Designing a minibinder against a Clostridiaceae ATPase

The surface this binder covers is long and mostly helical. One stretch is rich in charged side chains, another presents leucines, valines and alanines, and a loop connects the two. It belongs to an ATPase from a Clostridiaceae bacterium, and the sequence shown may be just one domain of that protein.

Target sequence: MSSEKFLEQIQRAEAEADDILAAAEAKAIDIQNNAVKRAGAIIDDARLLADEERQKNLAQAEARYREMMQELEQDRKAPPSYLSPDVKDKAVSALAERVVSLFGNN

The binder is a 73-residue minibinder that meets the target with two helices.

Starting binder sequence: SNLTPEEKETLRKFLLNIVAPTIPAAYQAMLKKQEELSKGKSPEEQLKIDMALQKKFFDSAKELREAPAEIVN

A model of the two together, with the target as the first chain:
């Protein structure tokens, strides 16, 4: 085997190794890019589903609130009933404790 | 309680008059908190914060609408 031919075989082997490394690096980049793309799509789909559920919850809450407001408006026509101030004060205190429990920061 | 059924209903509706303005006010407070907590967050973190605060508000609002009946009974 000539020295020139031996050097050509080494140079081809190095080029093939470089090609293998470049291909492996390209595959790794592609895998990473595809993973980022899939994660983004998962988050986008989750946002759409959460928005749909939010709109359903808002519609239900608005309907319940409207029902409550209609009930209160009907009662404005009824004669007033007597309740002692002590009974009212205890009930208001209980309601206030419930408001703090439900909407207070923890 | 020693209240008559008529007195219980009157008290329940009295408490509902307090609940009525509280719910919209609590919704606005939740929106402000949502904005404050989401500032500078990633889209994923913002989504998690939004979902948690919305769930807590809707569950709490339902319980508050029902609280007058529970209190008077």
């Amino acid at each position: 085997m000539s020295s020139e031919k031996f050097l050509e075989q080494i140079q081809r082997a190095e080029a093939e190794a470089d090609d293998i490394l470049a291909a492996a690096e390209a595959k790794a980049i592609d895998i990473q890019n595809n993973a980022v793309k899939r994660a983004g799509a998962i988050i986008d789909d989750a946002r759409l589903l959460a928005d749909e559920e939010r709109q359903k919850n808002l519609a239900q809450a608005e309907a319940r609130y409207r029902e409550m407001m209609q009930e209160l408006e009907q009662d404005r026509k009824a004669p007033p009933s007597y309740l002692s101030p002590d009974v009212k004060d205890k009930a208001v205190s209980a309601l206030a404790e419930r408001v703090v429990s439900l909407f207070g920061n923890n | 309680s020693n209240l008559t059924p008529e007195e219980k209903e009157t008290l329940r509706k009295f408490l509902l008059n307090i609940v009525a303005p509280t719910i919209p006010a609590a919704y606005q407070a939740m929106l402000k908190k949502q904005e404050e907590l989401s500032k500078g967050k990633s889209p994923e973190e913002q989504l998690k914060i939004d979902m948690a605060l919305q769930k807590k508000f809707f569950d709490s609002a339902k319980e508050l609408r029902e609280a007058p009946a529970e209190i008077v009974n």

Every structure and every effect on binding described here is computed, not measured. Each design makes one mutation in the binder and is compared with the parent, meaning the best design so far.

1. Q: K48, in the binder's second helix, has no steady contact with the target. True or false: the K48->A variant is predicted to outperform the starting binder. A: True, and it becomes the parent. A48 makes no steady contact either, but the pose shifts. Binder R12, K13 and L16 all engage target D75, through a salt bridge, a backbone hydrogen bond and packing, respectively. Binder F57 leaves target F103, and binder S60 leaves target L102. The benefit appears indirect, perhaps because alanine favors a helix and lets the binder settle differently.

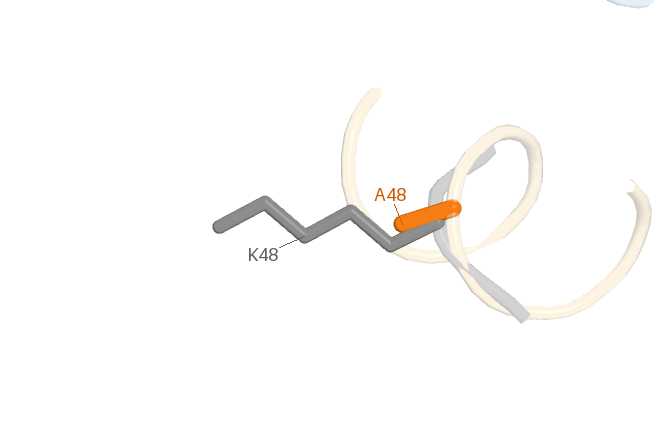
K48->A, with the old binder laid onto the new pose, the old side chain in gray and the new one in orange; target residues, blue in close-ups, are too distant to be drawn here. The close-ups each come from a single predicted structure, whose polar contacts are dashed; the description keeps to bonds found in a majority of the models.

2. Q: Binder N17, in the first helix, packs against target R76 and hydrogen-bonds to it, including to its backbone. In the prediction, does N17->D help or hurt? A: Neither, so the parent stays. D17 forms a salt bridge with R76 in place of those contacts. Binder I18 gains target V92, I23 gains target M69, and T22 moves from target F103 to V99. The charge pair probably just replaces one adequate polar interaction with another.

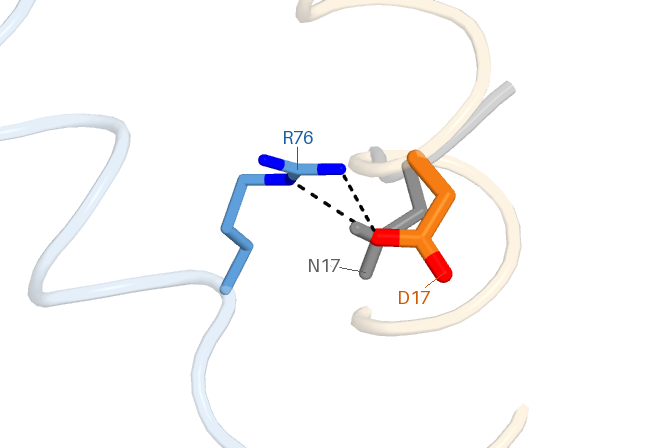
N17->D beside target R76.

3. Q: Binder P24 lies within the first helix and rests on target M69. What is P24->A likely to do to predicted binding? A: Likely enhance it, and the new parent carries K48->A/P24->A. A24 only grazes target Y65 and M69. Binder I23 takes up M69, T22 moves from target F103 to V99, and S60 regains its hydrogen bond to the backbone of target L102. Binder N17 loses its packing and backbone bond with target R76. Proline lacks the amide hydrogen that a regular helix needs, so replacing it plausibly lets this helix lie better along the target.

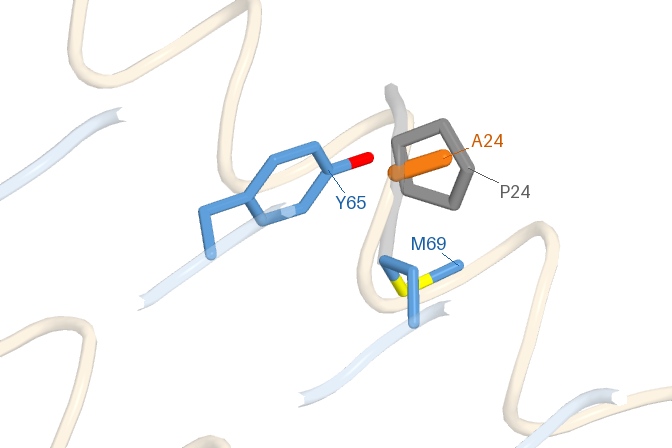
P24->A with target Y65 and M69.

4. Q: Binder Y27, further along the first helix, packs against target Y65. Rate the expected effect of Y27->V: helps, hurts, or neutral? A: Neutral, and it is set aside. Valine still reaches Y65. Elsewhere, binder N17 recovers its packing on target R76, while binder D50 loses target L58. A small nonpolar side chain seems sufficient here.

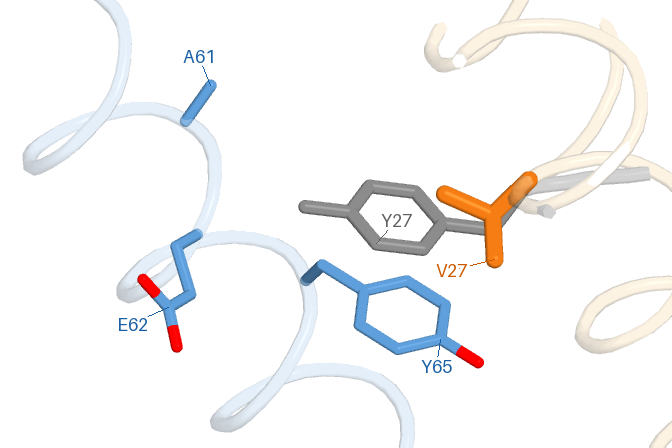
Y27->V near target A61, E62 and Y65.

5. Q: Binder L47, in the second helix, lies against target E53, R54 and N57. True or false: the L47->E variant would beat the parent in modelled binding. A: False, the two would tie, and leucine stays. E47 has no steady target contact, even though R54 offers an opposite charge. Binder Q46 also loses its hydrogen bond to R54, and binder D50 loses target L58. That these losses cost so little suggests this polar patch adds little to the interface.

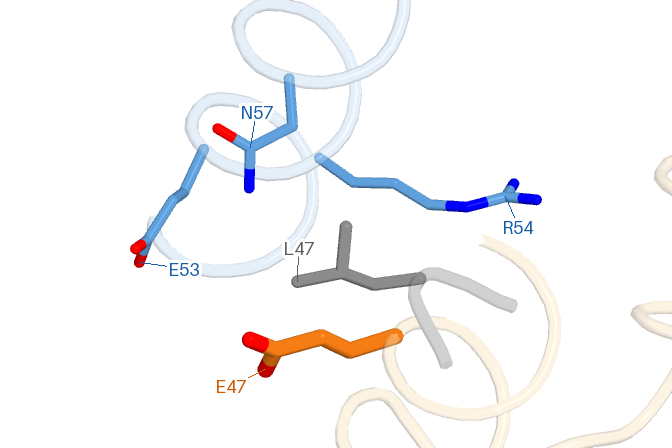
L47->E near target E53, R54 and N57.

6. Q: Binder P43, near the start of the second helix, touches target A50 and D51. Is P43->R predicted to help or hurt? A: Neither, and the parent is unchanged. Arginine keeps both contacts and adds a salt bridge to D51. Charge pairs at the edge of an interface compete with water, which may be why this one brings no advantage.

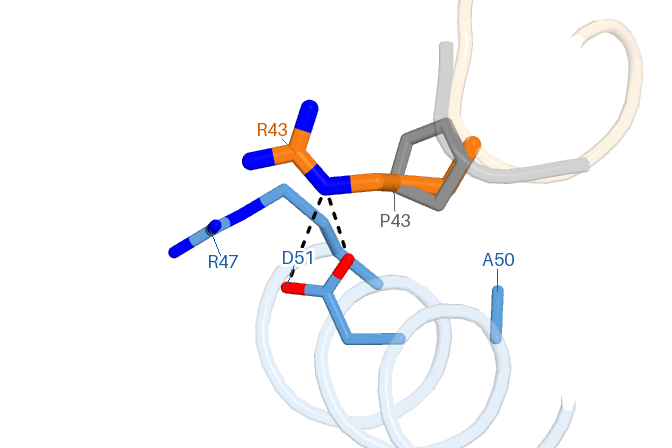
P43->R with target R47, A50 and D51.

7. Q: Binder I71, late in the second helix, packs against target A91, A94 and L95. What is I71->L likely to do to computed binding? A: Likely nothing, so isoleucine stays. Leucine holds on to A94 and L95 but loses A91. The two side chains are alike in size and greasiness, and this nonpolar patch apparently accepts either branching pattern.

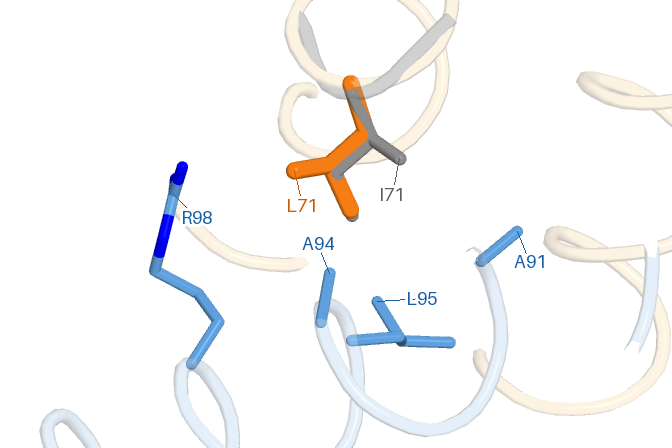
I71->L with target A91, A94, L95 and R98.

8. Q: Binder Y27 sits against target Y65 in the parent. Rate Y27->F for predicted binding: helps, hurts, or neutral? A: Neutral, and it is not kept. Phenylalanine preserves the Y65 contact, while binder D50 again loses target L58. Taken with the valine result, this suggests that the position needs neither the hydroxyl nor the ring.

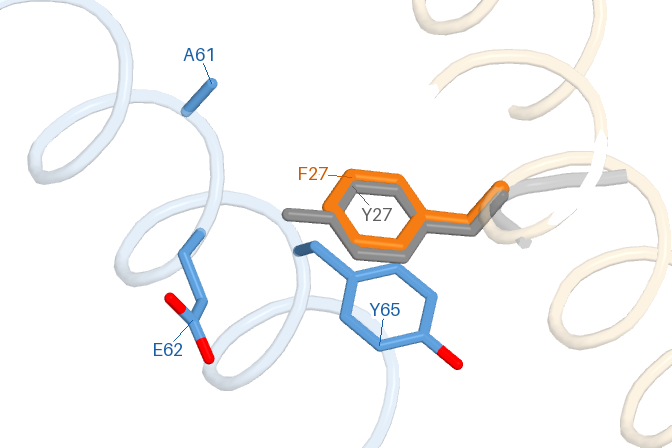
Y27->F near target A61, E62 and Y65.

9. Q: Binder K56, in the second helix, only brushes target N106. True or false: the K56->D variant is expected to bind the target better than the parent. A: False, they come out about level, and lysine stays. D56 has no steady target contact. Reversing the charge probably matters little because the position is hardly part of the interface.

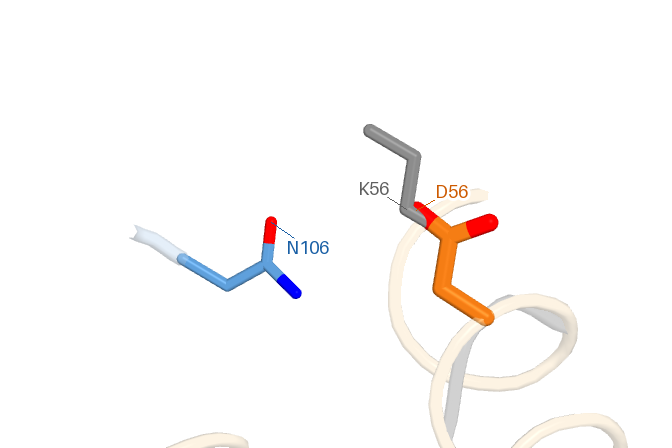
K56->D near target N106.

10. Q: Binder L15, in the first helix, packs against target A91, V92 and L95. Does L15->W help or hurt predicted binding? A: Hurts, so leucine is retained. Tryptophan keeps A91 and L95 and reaches A94 and R98, but gives up V92. Binder L3 loses target V87, L11 loses target A91, and K13 loses its hydrogen bond to the backbone of target K77. New packing by binder F14 on target L83 and A91, and by N17 on target R76, does not compensate. The large ring probably overfills a space suited to leucine and unseats its neighbors.

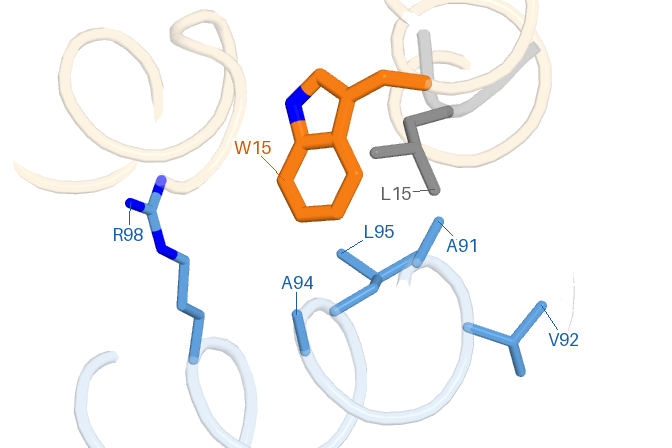
L15->W with target A91, V92, A94, L95 and R98.

11. Q: The parent's L47 contacts target E53, R54 and N57. What is L47->M likely to do to modelled binding? A: Likely nothing, and the parent stands. Methionine lies against the same three residues. As a flexible nonpolar chain of similar size, it is a natural stand-in, and the glutamate result already suggests that little depends on this packing.

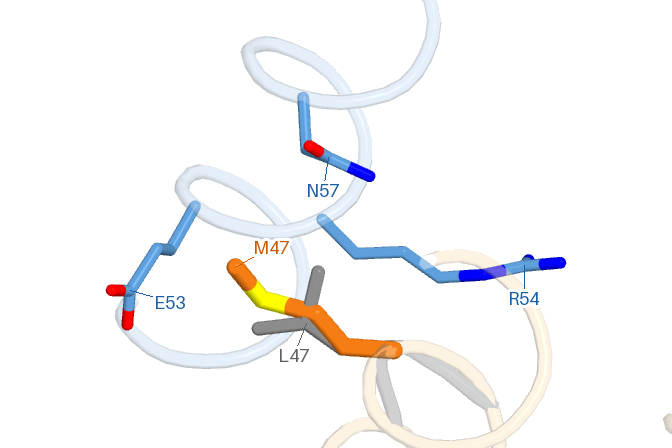
L47->M with target E53, R54 and N57.

12. Q: Binder L3, in the loop before the first helix, packs on target V87. Rate the predicted effect of L3->M: helps, hurts, or neutral? A: Neutral, so leucine remains. Methionine makes only glancing contact with V87. This end of the binder presumably contributes too little for a looser fit alone to matter.

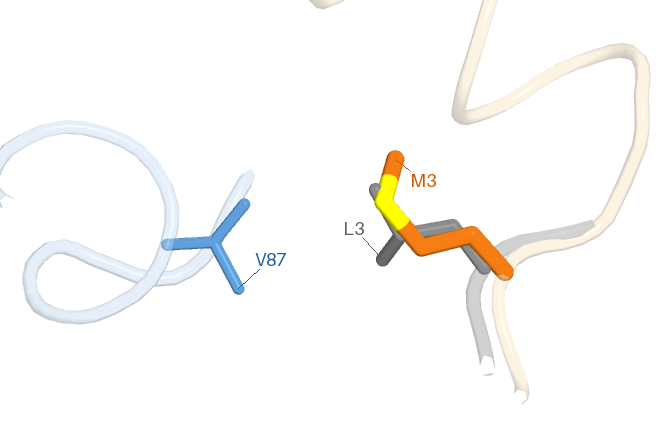
L3->M beside target V87.

13. Q: Binder L47 rests on target E53, R54 and N57. True or false: the L47->Q variant is predicted to outdo the parent. A: False, it would be a tie, and the parent carries on. Glutamine packs against R54 alone. Acidic, nonpolar and uncharged polar replacements all fare about the same here, although they keep very different amounts of contact. The position appears to be permissive.

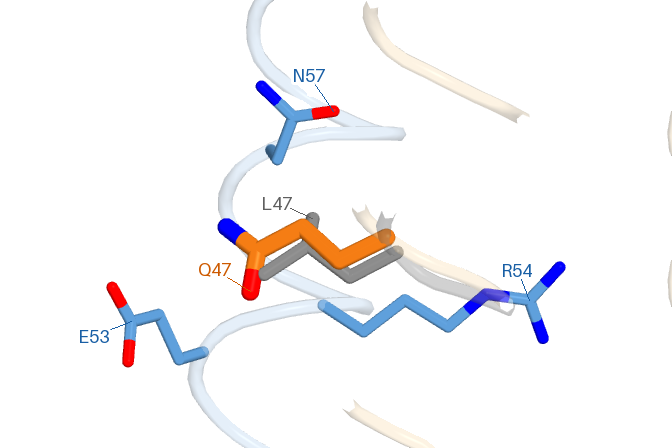
L47->Q near target E53, R54 and N57.

14. Q: Binder S60, in the second helix, packs against target L102 and F103 and hydrogen-bonds to the L102 backbone. Is S60->K expected to help or hurt? A: Neither, and serine stays. Lysine keeps both packing contacts and also bonds to that backbone. Its carbon chain can lie along nonpolar residues while its charged tip stays near water, which may explain the easy fit.

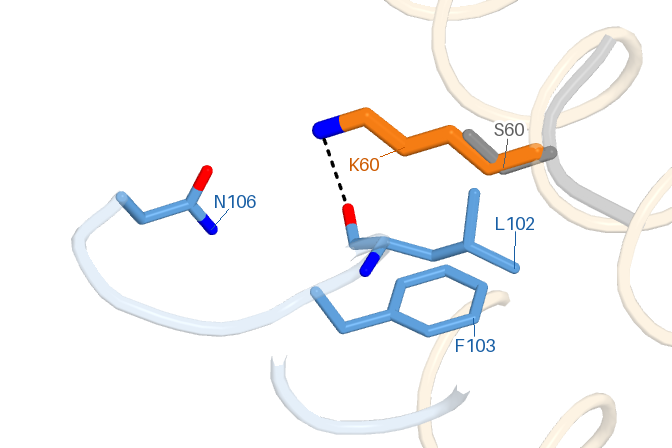
S60->K with target L102, F103 and N106.

15. Q: Binder P43 sits on target A50 and D51. What is P43->Y likely to do to predicted binding? A: Likely nothing, so proline is kept. Tyrosine covers both residues and extends to target R47. As with arginine, an extra contact at this end yields no gain, probably because it lies at the fringe. Both results also show that removing a proline is no general recipe, as one near the start of a helix is usually far less disruptive than one within it.

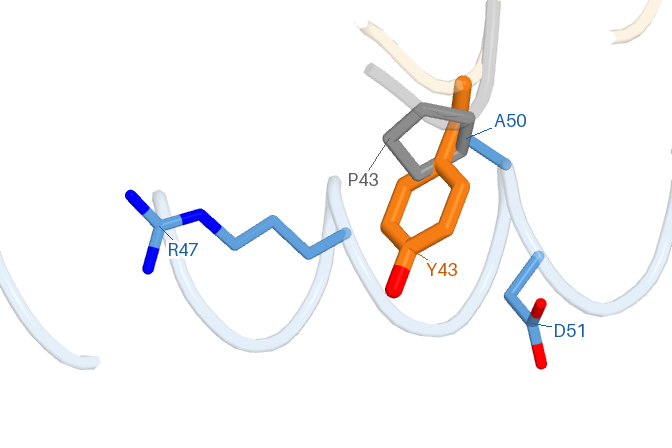
P43->Y with target R47, A50 and D51.

16. Q: Binder T10, in the first helix, packs against S81 and L83 in the target's loop. Rate T10->S for computed binding: helps, hurts, or neutral? A: Neutral, and threonine stays. Serine, one methyl group smaller, loses that packing but hydrogen-bonds to S81. The polar gain and the nonpolar loss may roughly cancel, or both may be minor.

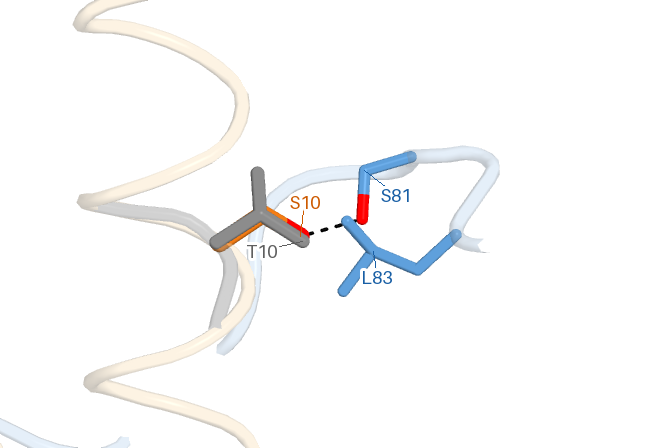
T10->S with target S81 and L83.

17. Q: Binder F58, in the second helix, packs against target A61, R64 and Y65. True or false: the F58->E variant would outperform the parent in predicted binding. A: False, the two would be about even, and phenylalanine stays. Glutamate gives up the packing and forms a salt bridge with R64. This part of the target offers both nonpolar surface and a positive charge, so either chemistry seems able to find a partner.

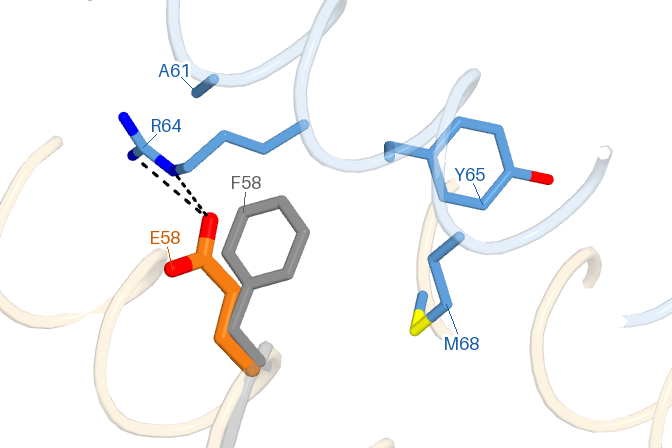
F58->E near target A61, R64, Y65 and M68.

18. Q: The binder's own A61, in the second helix, touches target M68. In the prediction, does A61->S help or hurt? A: Neither, so alanine is retained. Serine still packs on M68. Binder R65 moves its salt bridge from target D75 to E71 and gains contact with M68, while binder N17 packs on target R76. Serine is probably small enough to fit, and R65 seems equally well served by either acid.

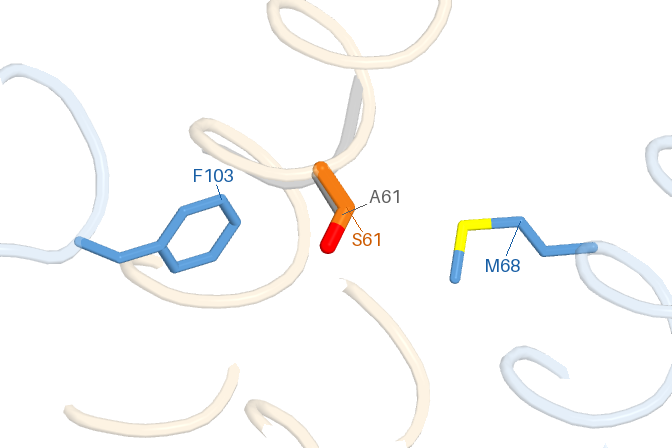
Binder A61->S with target M68 and F103.

19. Q: Binder S60 lies against target L102 and F103, with a hydrogen bond to the L102 backbone. What is S60->I likely to do to modelled binding? A: Likely nothing, and it is not adopted. Isoleucine keeps the packing but cannot make the side-chain hydrogen bond. Binder L64 loses target V99, R65 again switches from target D75 to E71 and M68, and N17 packs on target R76. Since serine, lysine and isoleucine perform alike, the hydrogen bond appears dispensable when a nonpolar side chain fills the spot.

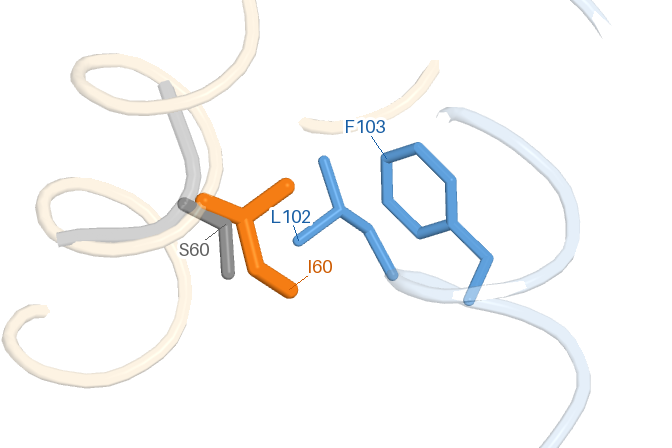
S60->I with target L102 and F103.

The best design overall is design 3, K48->A/P24->A. It is predicted to bind far better than the starting binder, and its modelled interface is a confident one.

Final binder sequence: SNLTPEEKETLRKFLLNIVAPTIAAAYQAMLKKQEELSKGKSPEEQLAIDMALQKKFFDSAKELREAPAEIVN

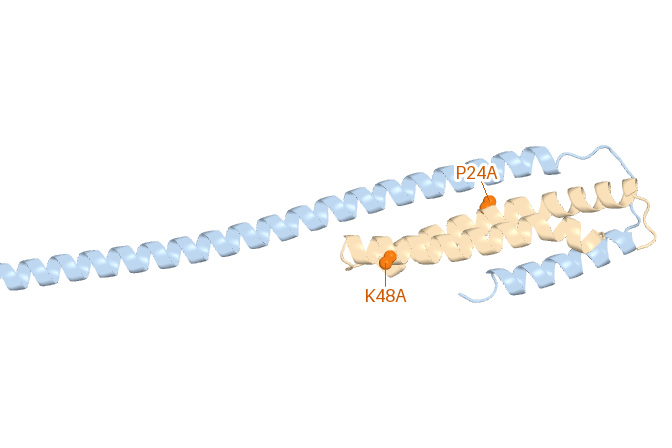
The whole final complex, with the target in pale blue, the binder in pale orange and the mutated side chains, A24 and A48, as orange spheres.

What does this target want from a binder? The predictions favor nonpolar side chains of fitting size along the target strip formed by A91, V92, A94, L95, V99, L102 and F103. Binder L11, F14, L15, I18, V19, T22, A26, L64 and I71 cover it, although only positions 15 and 71 are tested here. Leucine is favored over bulky tryptophan at 15, while isoleucine and leucine both serve at 71.

On the target's other helical stretch, binder I23, Y27, F57 and F58 cover Y65, M68 and M69. Position 27 accepts small or aromatic side chains, and 58 can trade its ring for an acid that pairs with target R64. The modelled interface also matches charges, with binder R12 and R65 facing target D75, binder E70 facing target R98, and binder D50 facing target R54.

The predictions favor alanine at binder positions 24 and 48, where it makes little or no target contact and probably acts through helix shape and pose. They argue against proline at 24, lysine at 48 and overfilling position 15. They give no reward for the new salt bridges at binder positions 17 and 43, and show little preference among the side chains tried at 3, 10, 47, 56, 60 and 61.